A binder for this glutaredoxin domain-containing protein, from a candidate phylum of bacteria, must recognize a site made largely of loops. Exposed backbone amides and carbonyls lie among nonpolar side chains, with helices alongside, so any partner has to accommodate both kinds of chemistry at close quarters.

Target sequence: MIITIYSTRSCPYCTMLKRWLDEKSVEYTNYNVDENPIAAQNMVRLSGQMGVPFSTVEYGDKQVEMILGFDRPKFEAVFKAAQSK

Starting nanobody: QVQLVESGGGLVQTGGSLRLSCAASGRLGSNHAMGWFRQAPGKEREFVSSIFSSSGYTFYANSVKGRFTISRDNAKNTVYLQMNSLKAEDTAVYYCAAQDLDSGGGYLGRENYYWGQGTQVTVSS

Here is the predicted structure of the unmutated complex.
Amino acid sequence: MIITIYSTRSCPYCTMLKRWLDEKSVEYTNYNVDENPIAAQNMVRLSGQMGVPFSTVEYGDKQVEMILGFDRPKFEAVFKAAQSK
Amino acid sequence: QVQLVESGGGLVQTGGSLRLSCAASGRLGSNHAMGWFRQAPGKEREFVSSIFSSSGYTFYANSVKGRFTISRDNAKNTVYLQMNSLKAEDTAVYYCAAQDLDSGGGYLGRENYYWGQGTQVTVSS
């Protein structure tokens, strides 16, 4: 399971999301889109949005889930789906 | 409260150019994204271009990259979209949008978005 988080340094929802994942011992890669224009372009292309946080969760045979905001219920549903493969 | 007002839409022939403007009034915060979305009849609203106020980084949808250029006048709180080499596929209502990046999109990713009322762009062959 590969998790990528697109965030900014000052965004409180981004901080809360990353803290929540850390508490669950879930690994992720974080990009600060205000410091990384390639990551910001990817975020916009994938999400169709210009805002943060935005996350991708890759699992199984090229399953990619996209999560806008700090949507805990959606993260939990996606983690359950990834486990049940 | 932030208000966004678009202008500069109109009718233009294929290969032509238009320049859109979006003026923001009110308090948007020092670290925000401003940009453009568009919606053609019967389609979902799609991202076109954005610019970050703090870094100045610009972003483009693949369909407009190389043809459209976004820019910002910080003194006027105004962003511009220069649209060159226009195609029929560019016909849409163009909406200015803004998000305060220091607040973020919240739990559902939609909080703190502001929208303009839209300006029509029509490209005829």

Residues are numbered sequentially along each chain, with no antibody numbering scheme. Nothing here has been measured: the structures and the effects on binding all come from computation.

Initially, the nanobody's CDR2 lies against the target's Val33, Pro37, Ala40 and Gln41, while CDR3 hydrogen-bonds to the backbone of several target loops. Residues from all three CDRs and the framework gather around the target's Met50. Each mutant is made from, and compared with, the best design so far, called the baseline.

The double mutation N31D/G106F greatly weakens predicted binding. In the baseline, Asn31 of CDR1 grazes the target's Asp34, and Gly106 of CDR3 forms a main-chain hydrogen bond with the target's Phe70. The mutant has no reliable modelled arrangement. Charge repulsion and crowding are both plausible, but this pair cannot separate them.

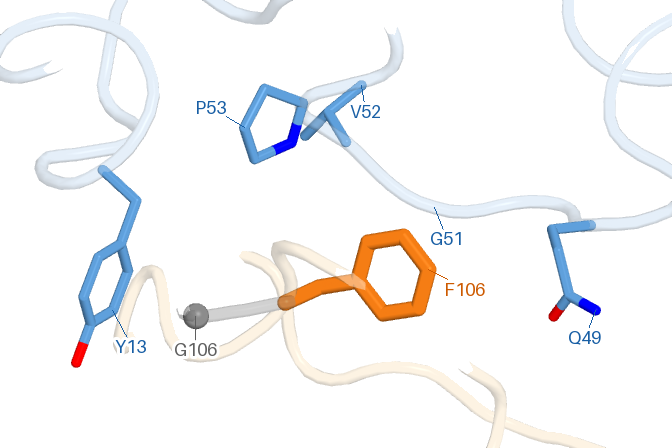
G106F laid onto the earlier design's pose near target Tyr13, Gln49, Gly51, Val52 and Pro53, with the old side chain gray, the new one orange and the target blue. Dashes in these pictures mark polar contacts in a single prediction; some don't hold up in repeat predictions, and the text doesn't count them.

The predicted consequence of F52I for complex formation is a large loss. Phe52 of CDR2 rests against the target's Val33 and Ala40, and with isoleucine no convincing complex emerges. Both are hydrophobic, so the reach and flat face of the ring probably matter.

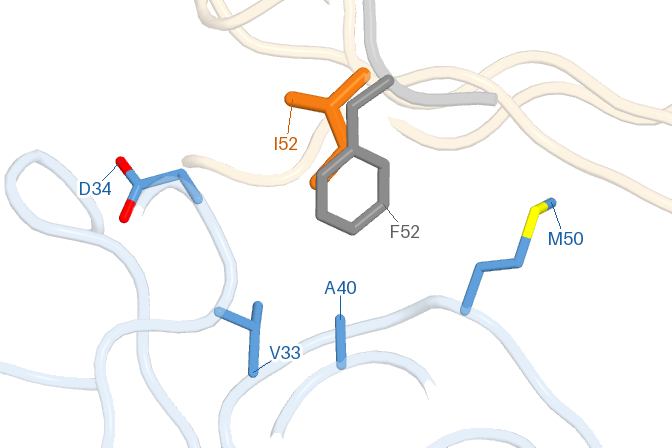
F52I beside target Val33, Asp34, Ala40 and Met50.

With L101D in place, predicted binding falls sharply. Leu101 of CDR3 hydrogen-bonds through its backbone to the target's Thr8. Aspartate could do the same, yet the mutant's placement is uncertain, suggesting that a carboxylate is costly in these partly nonpolar surroundings.

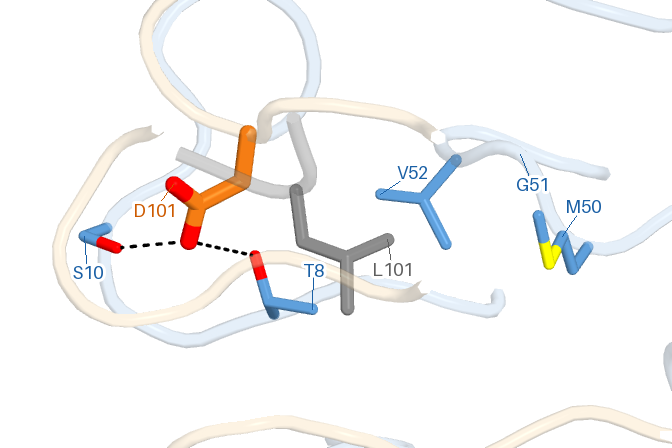
L101D near target Thr8, Ser10, Met50 and Val52.

G109R is predicted to weaken binding relative to the baseline. Gly109 of CDR3 only brushes the target's Leu68 and Gly69, and the arginine mutant finds no dependable fit. A long, charged side chain may be a poor partner for the leucine.

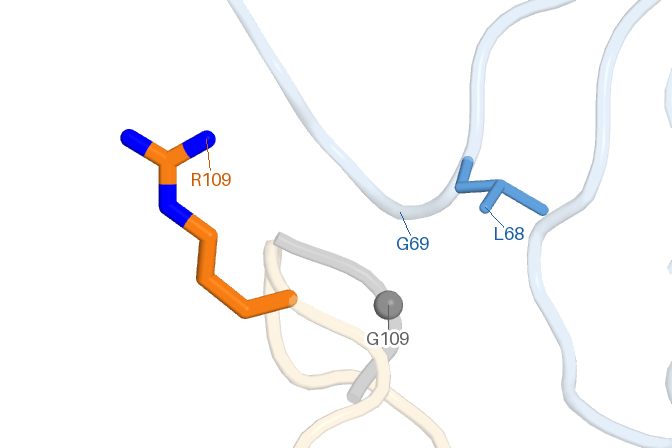
G109R beside target Leu68 and Gly69.

For G106Y, the computed effect on complex formation is a loss. The model cannot place this mutant with confidence, so the fate of the backbone bond to the target's Phe70 is unknown. A rigid ring may be hard to accommodate where the main chains approach so closely.

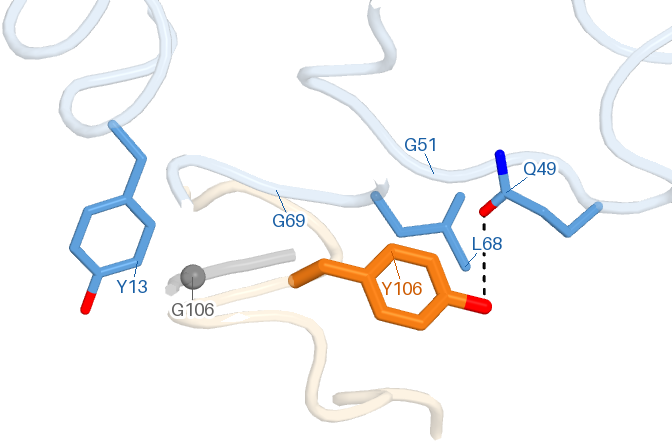
G106Y among target Tyr13, Gln49, Gly51, Leu68 and Gly69.

With L101F/G109W in place, predicted binding rises greatly. Phe101 keeps the backbone bond to the target's Thr8 and adds side-chain contact with Thr8 and Val52, while Trp109 settles against Leu68, which glycine hardly reached. The binder's Asp102 also gains a hydrogen bond to the target's Ser10. Elsewhere, binder Phe37 shifts from target Met50 to Gln49, and binder Tyr107 from target Tyr13 to Pro73. Burial of more nonpolar surface is a likely explanation, though neither mutation can be credited alone. Both are carried into the new baseline.

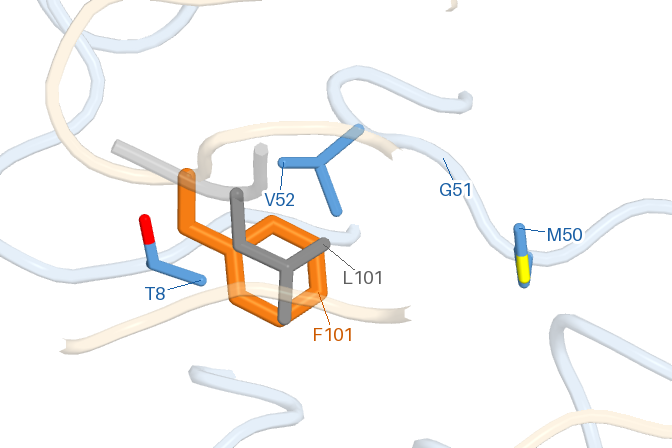
L101F beside target Thr8, Met50, Gly51 and Val52.

D102S leaves predicted binding much weaker than the baseline. Asp102 of CDR3 hydrogen-bonds to the target's Ser10, and the serine mutant has no well-defined docking. A shorter, neutral side chain presumably cannot replace the carboxylate as an acceptor.

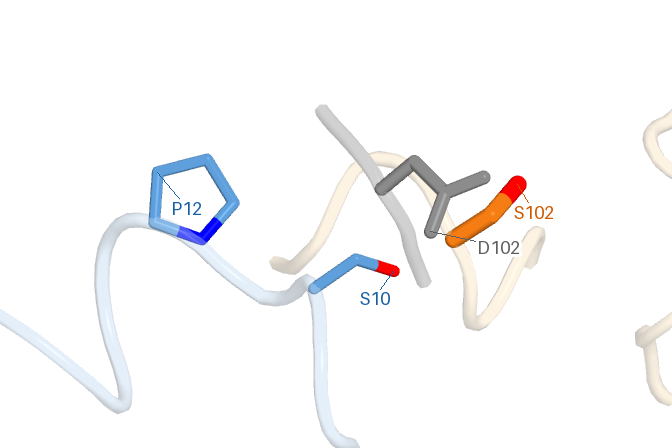
D102S near target Ser10 and Pro12.

A97V brings a large predicted loss in complex formation. Ala97, at the base of CDR3, lies at the edge of contact with the target's Met50, and valine yields no trustworthy complex. Its branch may crowd the methionine or disturb the loop, but so faint a contact does not settle the cause.

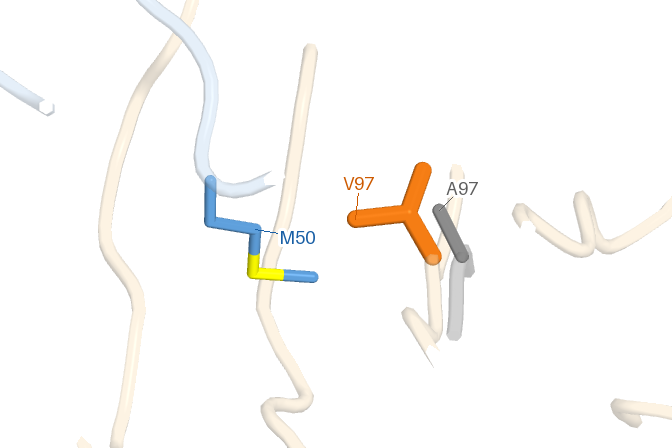
A97V beside target Met50.

With W109L in place, modelled binding drops steeply. Trp109 leans on the target's Leu68, whereas the leucine mutant cannot be positioned reliably. Taken with the arginine result, this suggests that the position benefits from a broad aromatic surface, beyond mere length or hydrophobicity.

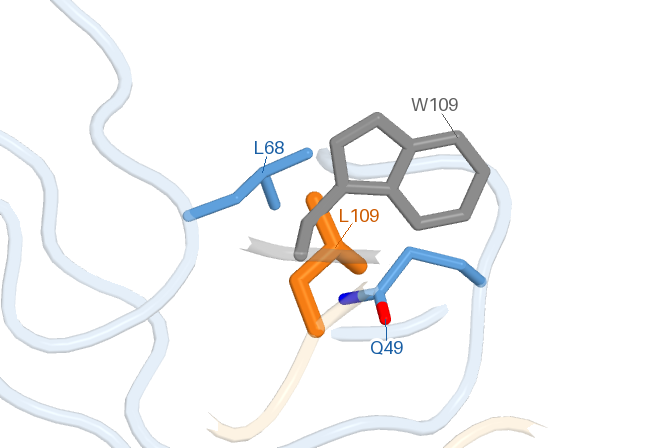
W109L near target Gln49 and Leu68.

G106L leaves predicted binding essentially unchanged. Leu106 retains the backbone bond to the target's Phe70, adds one to Val52, and nestles against Gly51 and Val52. Neighboring binder residues gain contacts with the target's Tyr13 and Phe70, but Phe101 loses its bond to Thr8 and Tyr107 leaves Pro73. The exchanges appear to cancel. Glycine is evidently not obligatory, though it stays in the baseline.

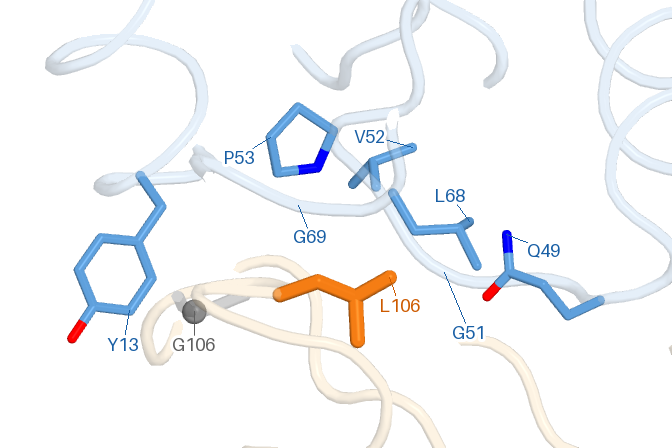
G106L among target Tyr13, Gly51, Val52, Pro53 and Gly69.

The predicted consequence of Q99F is a gain in binding. Gln99 of CDR3 touches the target's Gly51 and hydrogen-bonds to the backbone of Val52; phenylalanine gives up that bond and lies across both residues. The main-chain bond to the target's Phe70 passes from the binder's Gly106 to Gly105, and bonds from binder Asn31 and Phe101 to target Asp34 and Thr8, respectively, disappear. Nonpolar contact seems to outweigh these losses, and Q99F joins the baseline.

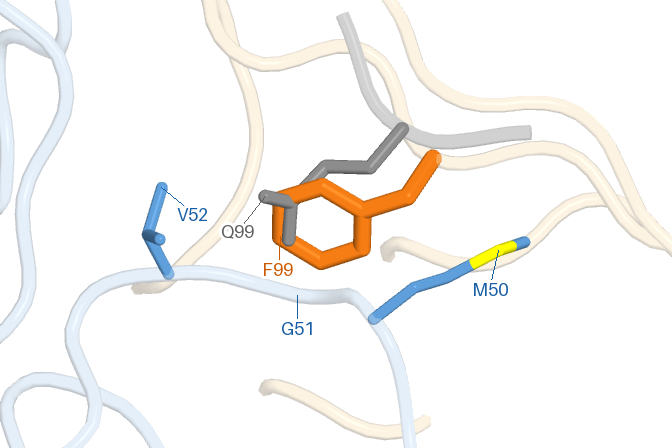
Q99F beside target Met50, Gly51 and Val52.

With F59M in place, predicted binding rises. Phe59 of CDR2 contacts Ala40 and Gln41 on a target helix, whereas methionine contacts Ala40 and Val44. The binder's Phe52 now also reaches the target's Asp34, and Tyr57 reaches Glu35 and Asn36. The flexible side chain may follow the helix's nonpolar face better and let CDR2 sit closer. This mutation is carried forward.

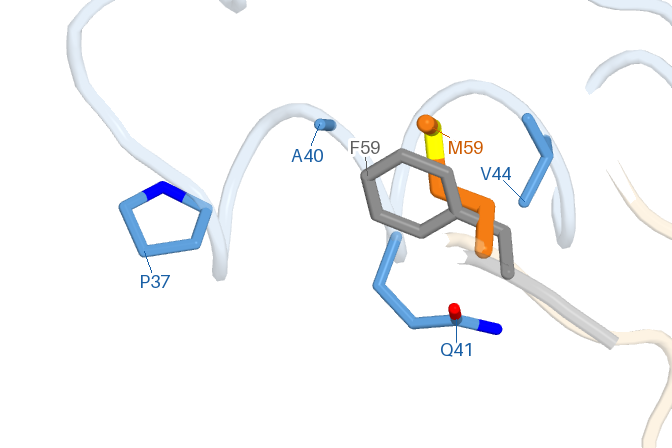
F59M against target Pro37, Ala40, Gln41 and Val44.

N31D, now on its own, leaves predicted binding about equal to the baseline. Asn31 skims the target's Ser10; aspartate makes closer contact and a hydrogen bond, but brings its charge near the target's Asp34. The two effects may offset each other, and Asn31 stays. This casts suspicion on G106F in the earlier pair, although the baseline has since changed.

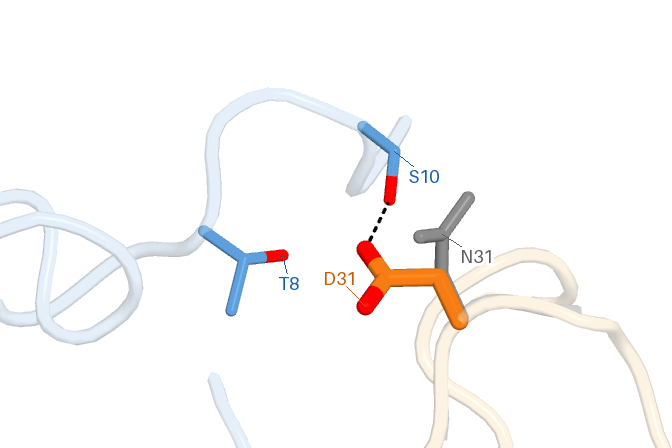
N31D near target Thr8 and Ser10.

F99H produces a loss in predicted complex formation. Histidine keeps contact with the target's Gly51 and, like the original glutamine, hydrogen-bonds to the Val52 backbone, but it lacks phenylalanine's close fit against that valine. Again, nonpolar coverage appears to be worth more here than the polar bond.

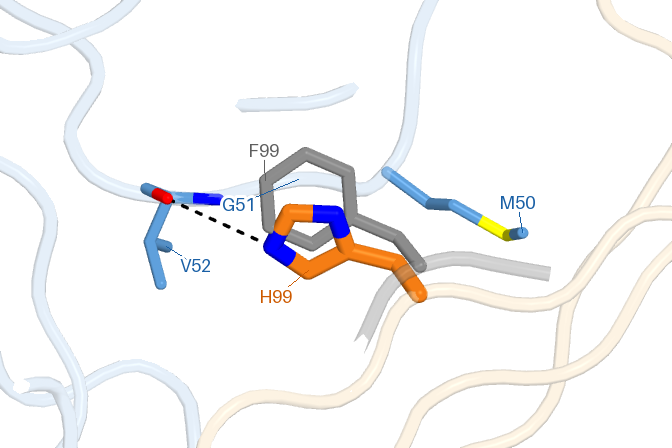
F99H beside target Met50, Gly51 and Val52.

With G106W in place, predicted binding falls. Gly106 now has only glancing contact with the target's Tyr13, Gly69 and Phe70, and tryptophan merely grazes Tyr13. The indole adds bulk without finding a seat, consistent with a position that tolerates leucine but disfavors aromatic rings.

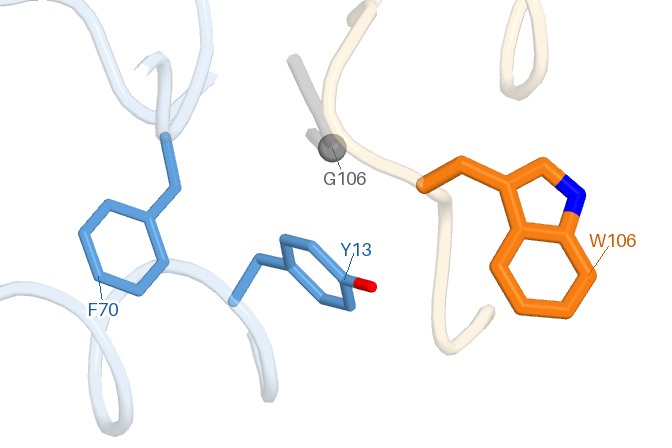
G106W near target Tyr13 and Phe70.

F99G weakens predicted binding severely relative to the baseline. It removes the ring that covers the target's Gly51 and Val52, and no credible complex results. Glycine probably leaves a gap and may also loosen CDR3.

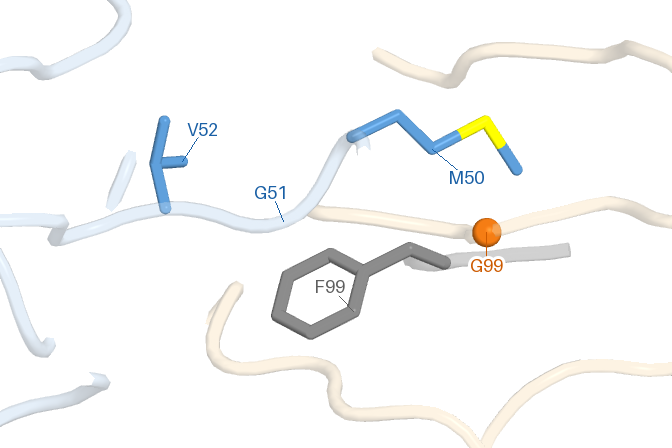
F99G near target Met50, Gly51 and Val52.

Y113F makes no appreciable difference to predicted complex formation. Tyr113 of CDR3 lies against the target's Met50 and hydrogen-bonds to Gln49 and the backbone of Met50 and Gly51. Phenylalanine loses those bonds but contacts Gln49 and Met50, while the binder's Phe47 also meets Met50. The added contact may compensate for the missing hydroxyl. The baseline keeps tyrosine.

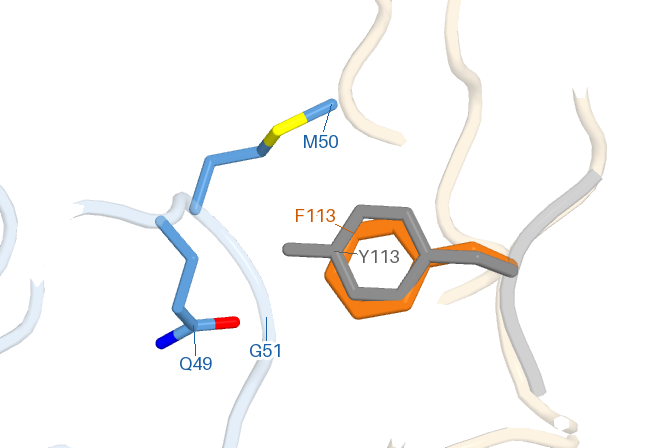
Y113F beside target Gln49, Met50 and Gly51.

The best design overall carries F59M/Q99F/L101F/G109W. It is predicted to bind far better than the starting nanobody, and its interface is modelled with confidence.

Final sequence: QVQLVESGGGLVQTGGSLRLSCAASGRLGSNHAMGWFRQAPGKEREFVSSIFSSSGYTMYANSVKGRFTISRDNAKNTVYLQMNSLKAEDTAVYYCAAFDFDSGGGYLWRENYYWGQGTQVTVSS

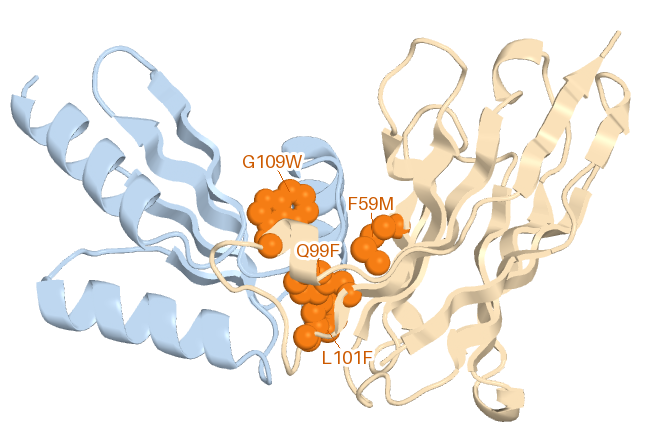
The final complex, with the target pale blue, the binder pale orange and the side chains of F59M/Q99F/L101F/G109W as orange spheres.

For this target, the predictions favor well-fitted nonpolar side chains, supported by selected hydrogen bonds. In CDR3, they favor phenylalanine at 99 over the target's Gly51 and Val52, together with the pairing of phenylalanine at 101, against Thr8 and Val52, and tryptophan at 109, against Leu68. Aspartate at binder position 102 supplies the polar link to the target's Ser10. In CDR2, a ring at 52 suits the target's Val33 and Ala40, while flexible methionine at 59 suits Ala40 and Val44. Binder position 113 accepts tyrosine or phenylalanine beside the target's Met50, and position 31 accepts asparagine or aspartate.

The predictions disfavor aspartate at binder position 101, arginine at 109, a polar or absent side chain at 99, and smaller replacements at 52, 102 and 109. Added bulk is not welcome everywhere, however: position 97 fares better with alanine than valine, and position 106, where CDR3 runs close to the target's backbone, takes glycine or leucine better than an aromatic ring.